# Mutating a nanobody against a DUF86 domain-containing protein

The starting design is a nanobody (VHH) with no reliably predicted position on its target, a DUF86 domain-containing protein from Bacillota. All structures and outcomes here are model predictions, untested by experiment.

Target sequence: MKEHERNARILSSIISYCEQIDTTVRHFGKEYKIFLNNPIYRNAVSLCILQIGEQVGHLSDNFKLLHKEIPWRDIKLMRNIVAHRYGTVDHSITWDVVENDIPALEAFCRNILKKES

Starting nanobody: QVQLVESGGGSVQAGGSLRLSCAASGYTSSIKGMGWFRQAPGKEREGVAALRTSTGRTYYADSVKGRFTVSLDNAKNTVYLQMNSLKPEDTALYYCAAVKWYIGDSLSEESVNYWGQGTQVTVSA

Structure prediction before any mutation:
Amino acid sequence: MKEHERNARILSSIISYCEQIDTTVRHFGKEYKIFLNNPIYRNAVSLCILQIGEQVGHLSDNFKLLHKEIPWRDIKLMRNIVAHRYGTVDHSITWDVVENDIPALEAFCRNILKKES
Amino acid sequence: QVQLVESGGGSVQAGGSLRLSCAASGYTSSIKGMGWFRQAPGKEREGVAALRTSTGRTYYADSVKGRFTVSLDNAKNTVYLQMNSLKPEDTALYYCAAVKWYIGDSLSEESVNYWGQGTQVTVSA
């Protein structure tokens, strides 16, 4: 499989997880208090964030170099926000990622796929 | 097309305070996060404090929690670092940083889009 085709599949997968986060938010409610008080909601979102980080790790080095404006390493490490380190998880940070960063990432991935088609 | 201009560095004795300023100009609407890094002699540059511009959410390195406060004046596009209870270990060149993407709880050096020139902070015993 050619590098650009593999990267396009990865971008489509990232989009799919971003869409699953949006679906989860629409299902449970777009309010931090609801998110804070519902571990099923938080777990569904967290799984998607973990998968996005995994998918970003599979993007080719050449693709990442072409798109340096995106913080690929930080996106890959997003799993640390939702994974328990020694100590407590700050769910307000996860919610900020959901509200602000996930929509921006989805839009970027869609724009790249649109330009390459 | 963002320029960052730092000020407020200087010398103080241990236990003293300093306030750093970083004025941003240009296309500042693209900035999603601002913060401060520092580099002590012989050490790698490290993140000190950061602020997400959309929410005001702050992050602090463990070594400065409770002593440093980052804040933003949106009207002036200026980020501040209030440094209290300064220690000799805080001696470093302090850099203002801005990002167009703020993913996660802290800023990574690799994600920084714009750097200031740095301002020296020296804390004597």

Residues are numbered sequentially along each chain, without an antibody numbering scheme. All mutations are in the binder, and the starting design serves as the first lead.

## 1. I103Q

I103Q ranks worse than the starting design. It puts a polar amide in place of a branched hydrophobic side chain in CDR3. Neither version docks reliably, so the loss cannot be traced to a contact.

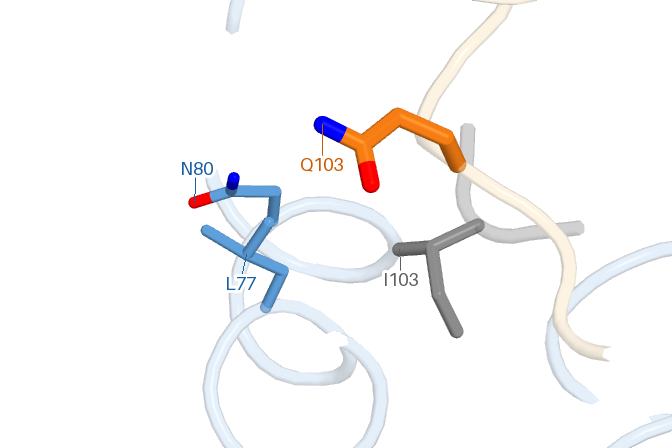
I103Q with the old binder laid onto the new pose, showing the old side chain in gray, the new in orange, and target Leu77 and Asn80 in blue. Throughout, dashed lines are the polar contacts of just the one model drawn; the text goes by what most predictions agree on, which may be fewer bonds.

## 2. S111I

S111I underperforms the starting design in silico. This CDR3 position loses a hydroxyl and gains nonpolar bulk, but the binder's placement stays too uncertain to show which matters.

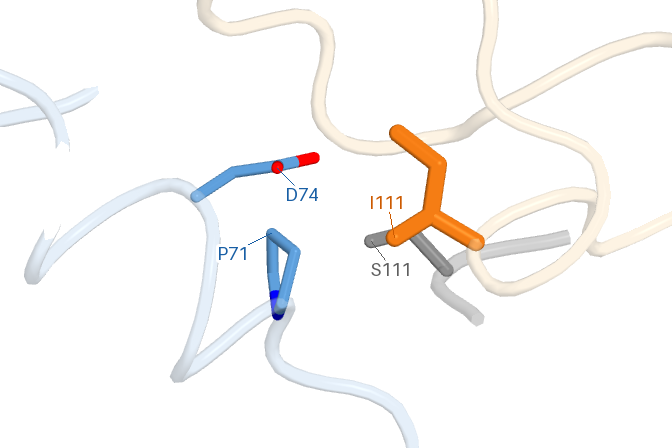
S111I with target Pro71 and Asp74.

## 3. G104D and E110D

Together, G104D and E110D are predicted to be damaging. In CDR3, a flexible glycine becomes acidic and an existing acid is shortened. With no dependable pose and neither mutation tried alone, the cause remains open.

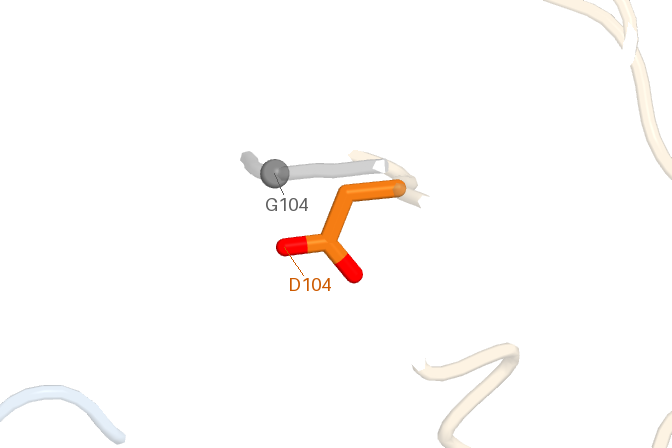
G104D with the old binder laid onto the new pose and no target residue close enough to draw.

## 4. Y102H and S111P

The mutant carrying Y102H and S111P is inferior to the starting design by the score. Histidine offers a smaller, more polar ring, while proline restricts the CDR3 backbone. The docking is still unresolved and offers no explanation.

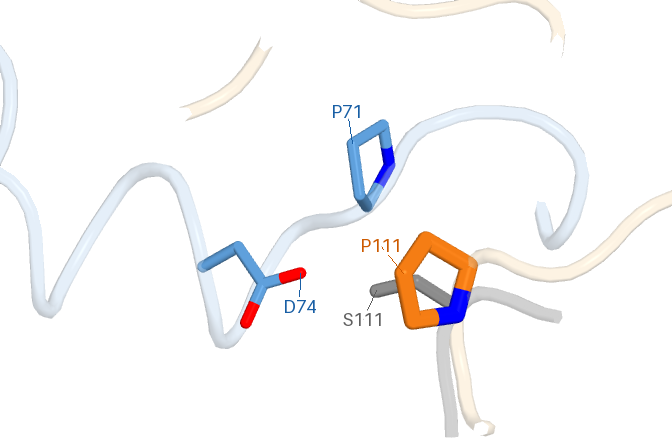
S111P with target Pro71 and Asp74.

## 5. R57H

R57H is expected to give a weaker binder than the starting design. CDR2 trades a long, positive side chain for a shorter, mostly neutral one, though no trustworthy contacts link this to the result.

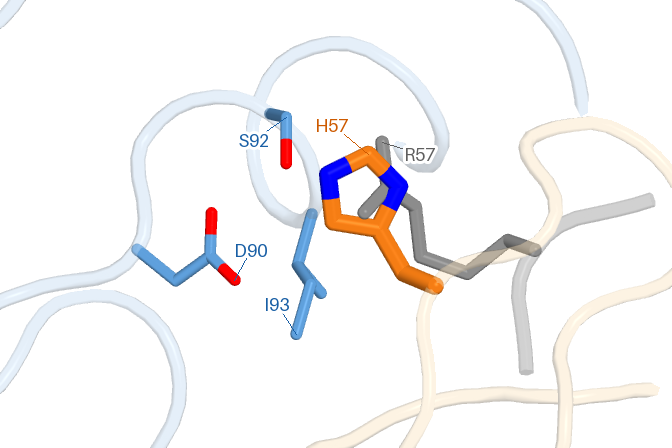
R57H with target Asp90, Ser92 and Ile93.

## 6. V112Y

V112Y ranks worse, so the starting design remains the current lead. A large ring bearing a hydroxyl replaces a small hydrophobic side chain in CDR3, and the nanobody still finds no settled position.

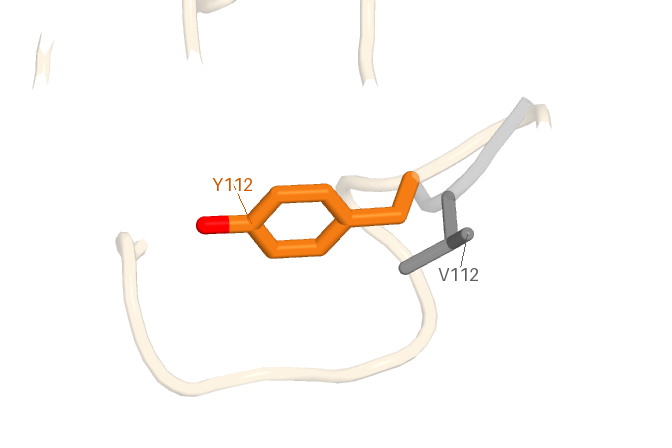
V112Y with the old binder laid onto the new pose and no target residue within drawing range.

## 7. Y102F

Y102F outperforms the starting design in silico and becomes the current lead. With the hydroxyl removed from this CDR3 ring, a credible pose appears, in which binder Phe102 just brushes target Asp101. So light a contact hardly explains the gain, and an effect on how the loop sits is one possibility.

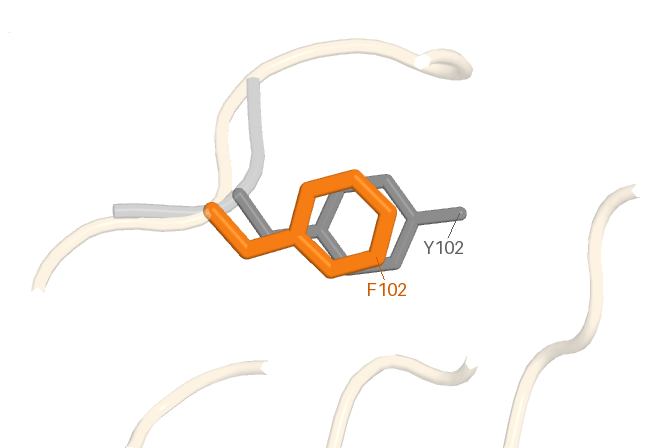
Y102F, with no target residue close enough to draw.

## 8. V99R and I103F

The combination of V99R and I103F is predicted to be advantageous, and both join Y102F in the current lead. Binder position 99 has no persistent target contact before or after. Binder Ile103 lies against target Pro71, Asp74, Ile75, Met78 and Asp101. Phe103 keeps these neighbours, reaches target Val97 and adds a backbone hydrogen bond to Asp101.

Nearby, binder Trp101 gains a hydrogen bond to the target's Glu69 backbone and contact with its Asp101, while leaving its Leu105 and Phe108. Binder Phe102 meets target Asp96, and binder Arg52 loses a salt bridge to target Asp101. The ring at 103 plausibly fills its largely hydrophobic site better, but the two mutations cannot be credited separately.

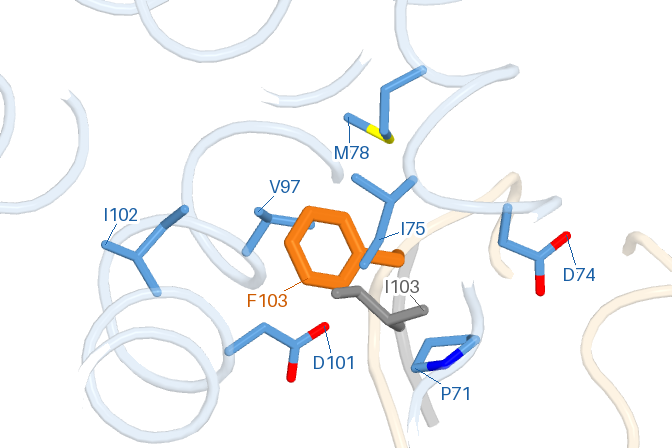
I103F among target Pro71, Asp74, Ile75, Met78, Val97, Asp101 and Ile102.

## 9. Y59S and S111R

With Y59S and S111R, the design underperforms the current lead in silico. In CDR2, serine gives up the tyrosine's glancing contacts with target Asp90 and Ser92. In CDR3, the hydrogen bond from Ser111 to target Asp74 gives way to an arginine that rests against that acid and forms a salt bridge. This mutant alone cannot show which change is costly.

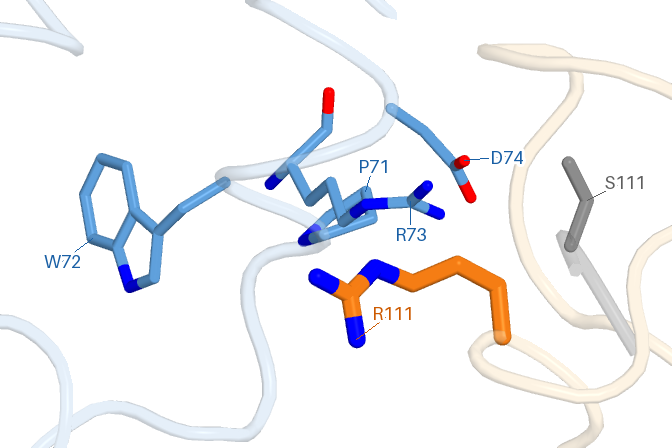
S111R with target Pro71, Trp72, Arg73 and Asp74.

## 10. E110L

By the score, E110L is inferior to the current lead. Binder Glu110, in CDR3, lies against target Arg73 and forms a salt bridge with it, although the like charge of target Asp74 is close. Leucine only grazes both, and binder Phe102 loses contact with target Asp96 and Val97. The salt bridge appears to be worth more than relief from the repulsion.

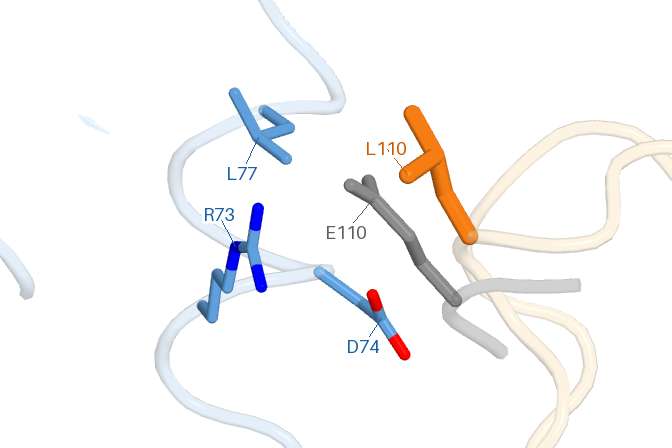
E110L with target Arg73, Asp74 and Leu77.

## 11. S111R

S111R alone ranks far worse than the current lead. Again, a hydrogen bond to target Asp74 is exchanged for packing and a salt bridge, which look favorable and do not explain the drop. Alongside the isoleucine and proline mutants, this suggests that a small polar side chain suits the position. The loss is milder when Y59S is also present, for no evident reason.

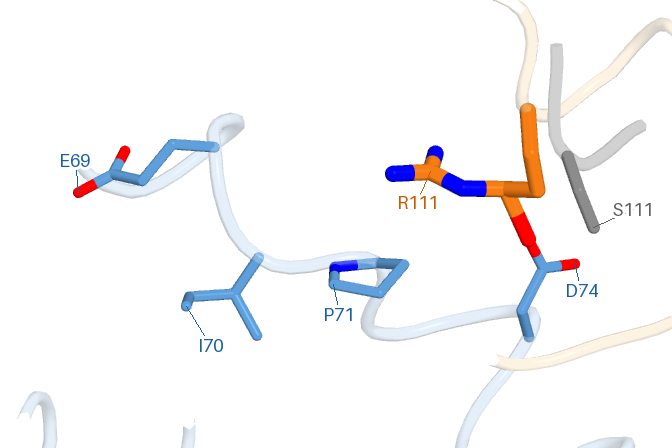
S111R with target Glu69, Ile70, Pro71 and Asp74.

## 12. F103N

F103N is predicted to be severely damaging. Binder Phe103 spans a patch that includes target Pro71, Ile75, Met78 and Val97, and with asparagine the nanobody no longer docks reliably. A short polar amide probably cannot cover this nonpolar surface, a reading that also fits I103Q.

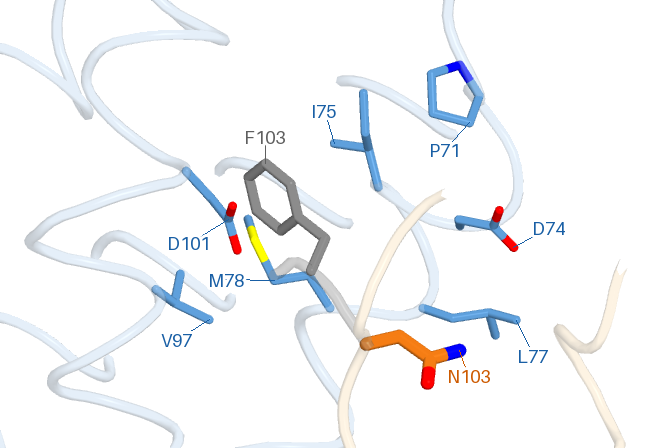
F103N with target Pro71, Asp74, Ile75, Met78, Val97 and Asp101.

## 13. L107P

L107P is predicted to be tolerated, ranking about level with the current lead, and is not carried forward. In CDR3, Leu107 has no lasting target contact, while proline lightly touches target Asp74.

The pose shifts, bringing binder Arg52 against target Asp96 and Asn100 and into a salt bridge with target Asp101. Binder Trp101 loses its links to target Glu69 and Asp101, and binder Phe102 leaves target Asp96. These gains and losses may roughly cancel.

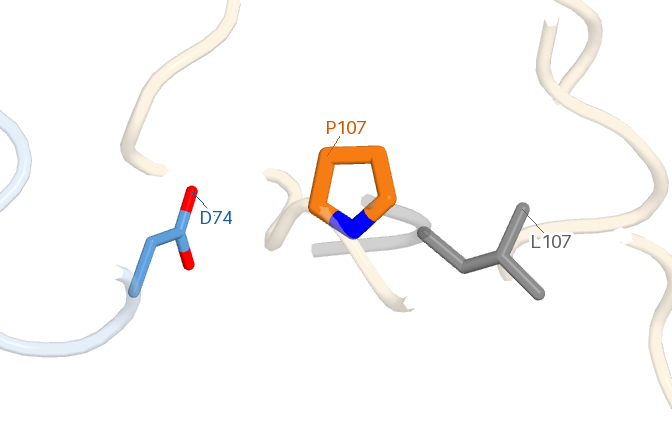
L107P beside target Asp74, with the old binder laid onto the new pose.

## 14. V112F

V112F is far superior by the score and enters the current lead. Neither valine nor phenylalanine at this CDR3 position holds a steady target contact. The gains appear in CDR2, where binder Arg52 forms a salt bridge with target Asp90 and both touches and hydrogen-bonds to target Ser92.

The effect seems indirect, perhaps through packing within the nanobody. Tyrosine ranks worse here in mutant 6, but in the starting design, so either its hydroxyl or the different background could account for the contrast.

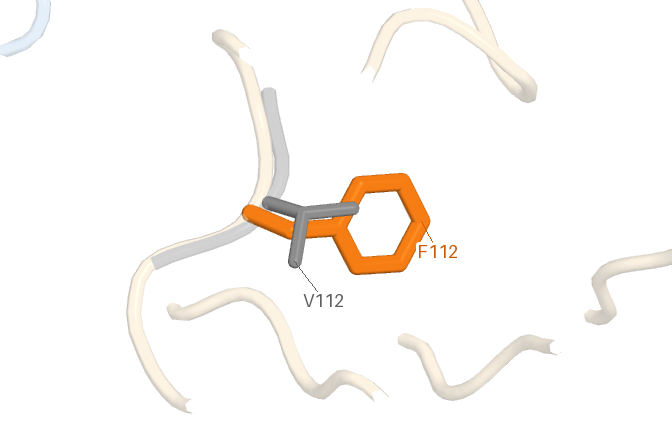
V112F, with no target residue near enough to draw.

## 15. W101F and D105T

The mutant with W101F and D105T is expected to be a stronger binder and becomes the current lead. Binder Phe101 cannot make the tryptophan's hydrogen bond to the target's Glu69 backbone, but it keeps target Ile70, Pro71, Asp101 and Ala104 and adds Leu105. Also in CDR3, Asp105 only skims target Ile81, whereas Thr105 settles against target Ile93.

Binder Lys32 now meets target Asn100, binder Arg99 forms a salt bridge with target Asp74, and binder Asn113 takes up a hydrogen bond to the Glu69 backbone. Binder Arg52 lets go of target Asp90 and Ser92. A smaller ring and less negative charge near an acidic surface could both help, but neither mutation is isolated.

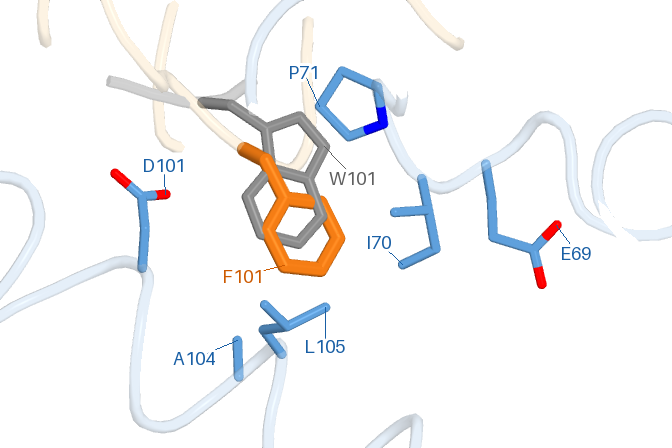
W101F with target Glu69, Ile70, Pro71, Asp101, Ala104 and Leu105.

## 16. F103M and G104S

F103M with G104S underperforms the current lead by a wide margin in silico. Binder Met103 retains most of the ring's neighbours but loses target Val97. Binder Gly104 lightly touches target Met78, Ile81, Ile93 and Val97, while serine instead contacts target Asp74 and hydrogen-bonds to it.

Binder Arg52 gains a salt bridge to target Asp101, but binder Lys32 and Phe101 part from target Asn100 and Leu105, respectively. The new polar bonds apparently cannot make up for losing the ring, the glycine's flexibility, or both.

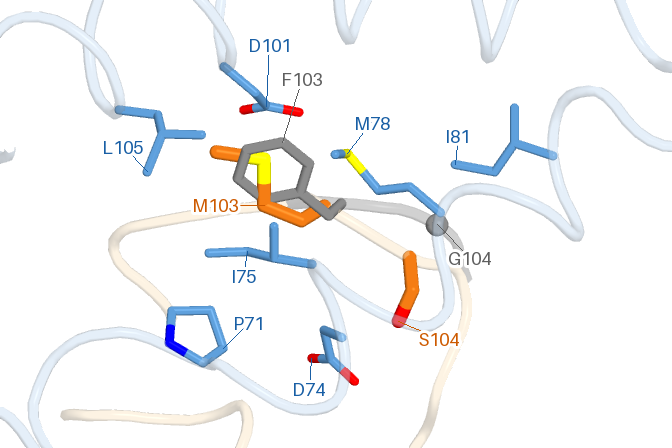
F103M and G104S with target Pro71, Asp74, Ile75, Met78, Ile81, Asp101 and Leu105.

## 17. F101W and F103I

F101W and F103I, which restore two starting residues, rank far worse than the current lead. Binder Trp101 reaches target Phe108 but leaves target Asp101. Binder Ile103 holds target Ile75, Met78 and Asp101 while losing Asp74, Val97 and Leu105.

Binder Arg52 gains a salt bridge to target Asp101, but the hydrogen bonds from binder Phe102 and Asn113 disappear, as does the contact of binder Lys32 with target Asn100. Poorer filling at 103 would fit the other mutants, although the tryptophan may share the blame.

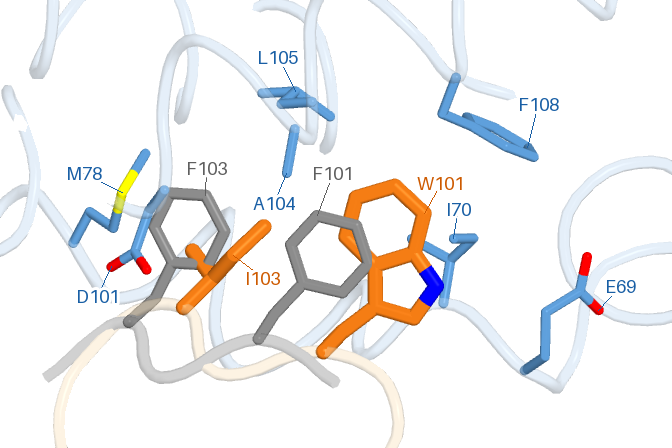
F103I and F101W with target Glu69, Ile70, Met78, Asp101, Ala104, Leu105 and Phe108.

## The final design and what the target favors

The best design is mutant 15, carrying V99R, W101F, Y102F, I103F, D105T and V112F. It ranks far better than the start, and its interface is predicted with confidence.

Final nanobody: QVQLVESGGGSVQAGGSLRLSCAASGYTSSIKGMGWFRQAPGKEREGVAALRTSTGRTYYADSVKGRFTVSLDNAKNTVYLQMNSLKPEDTALYYCAARKFFFGTSLSEESFNYWGQGTQVTVSA

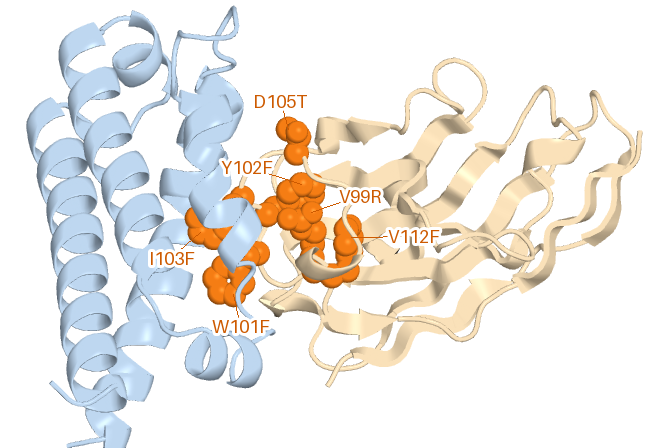
The whole final complex, with the target pale blue, the binder pale orange and side chains that differ from the start as orange spheres.

The predictions favor a hydrophobic CDR3 centre on this mostly helical site. Binder Phe103 covers target Ile75, Met78, Val97 and Leu105, while binder Phe101 covers target Ile70, Pro71, Ala104 and Leu105. Between them, Phe102 makes a backbone hydrogen bond to target Asp101, and nearby binder Thr105 rests on target Ile93. Phenylalanine is also favored at binder position 112, despite making no steady target contact.

Around this centre, the modelled interface pairs target acids with basic or polar side chains. Binder Arg99 and Ser111 engage target Asp74, binder Arg52 and Ser54 engage target Asp96, and binder Arg57 engages target Asp90 and Ser92. Binder Asn113 hydrogen-bonds to the target's Glu69 backbone, and binder Lys32 lies against target Asn100.

In the binder, the predictions disfavor polar amides at 103, bulky replacements for Ser111, histidine for Arg57 and leucine for Glu110. Keeping Gly104 also looks prudent, though it is only ever changed alongside another residue. Overall, they favor preserving the aromatic centre and its polar rim, since an added salt bridge or hydrogen bond does not by itself make a design rank better.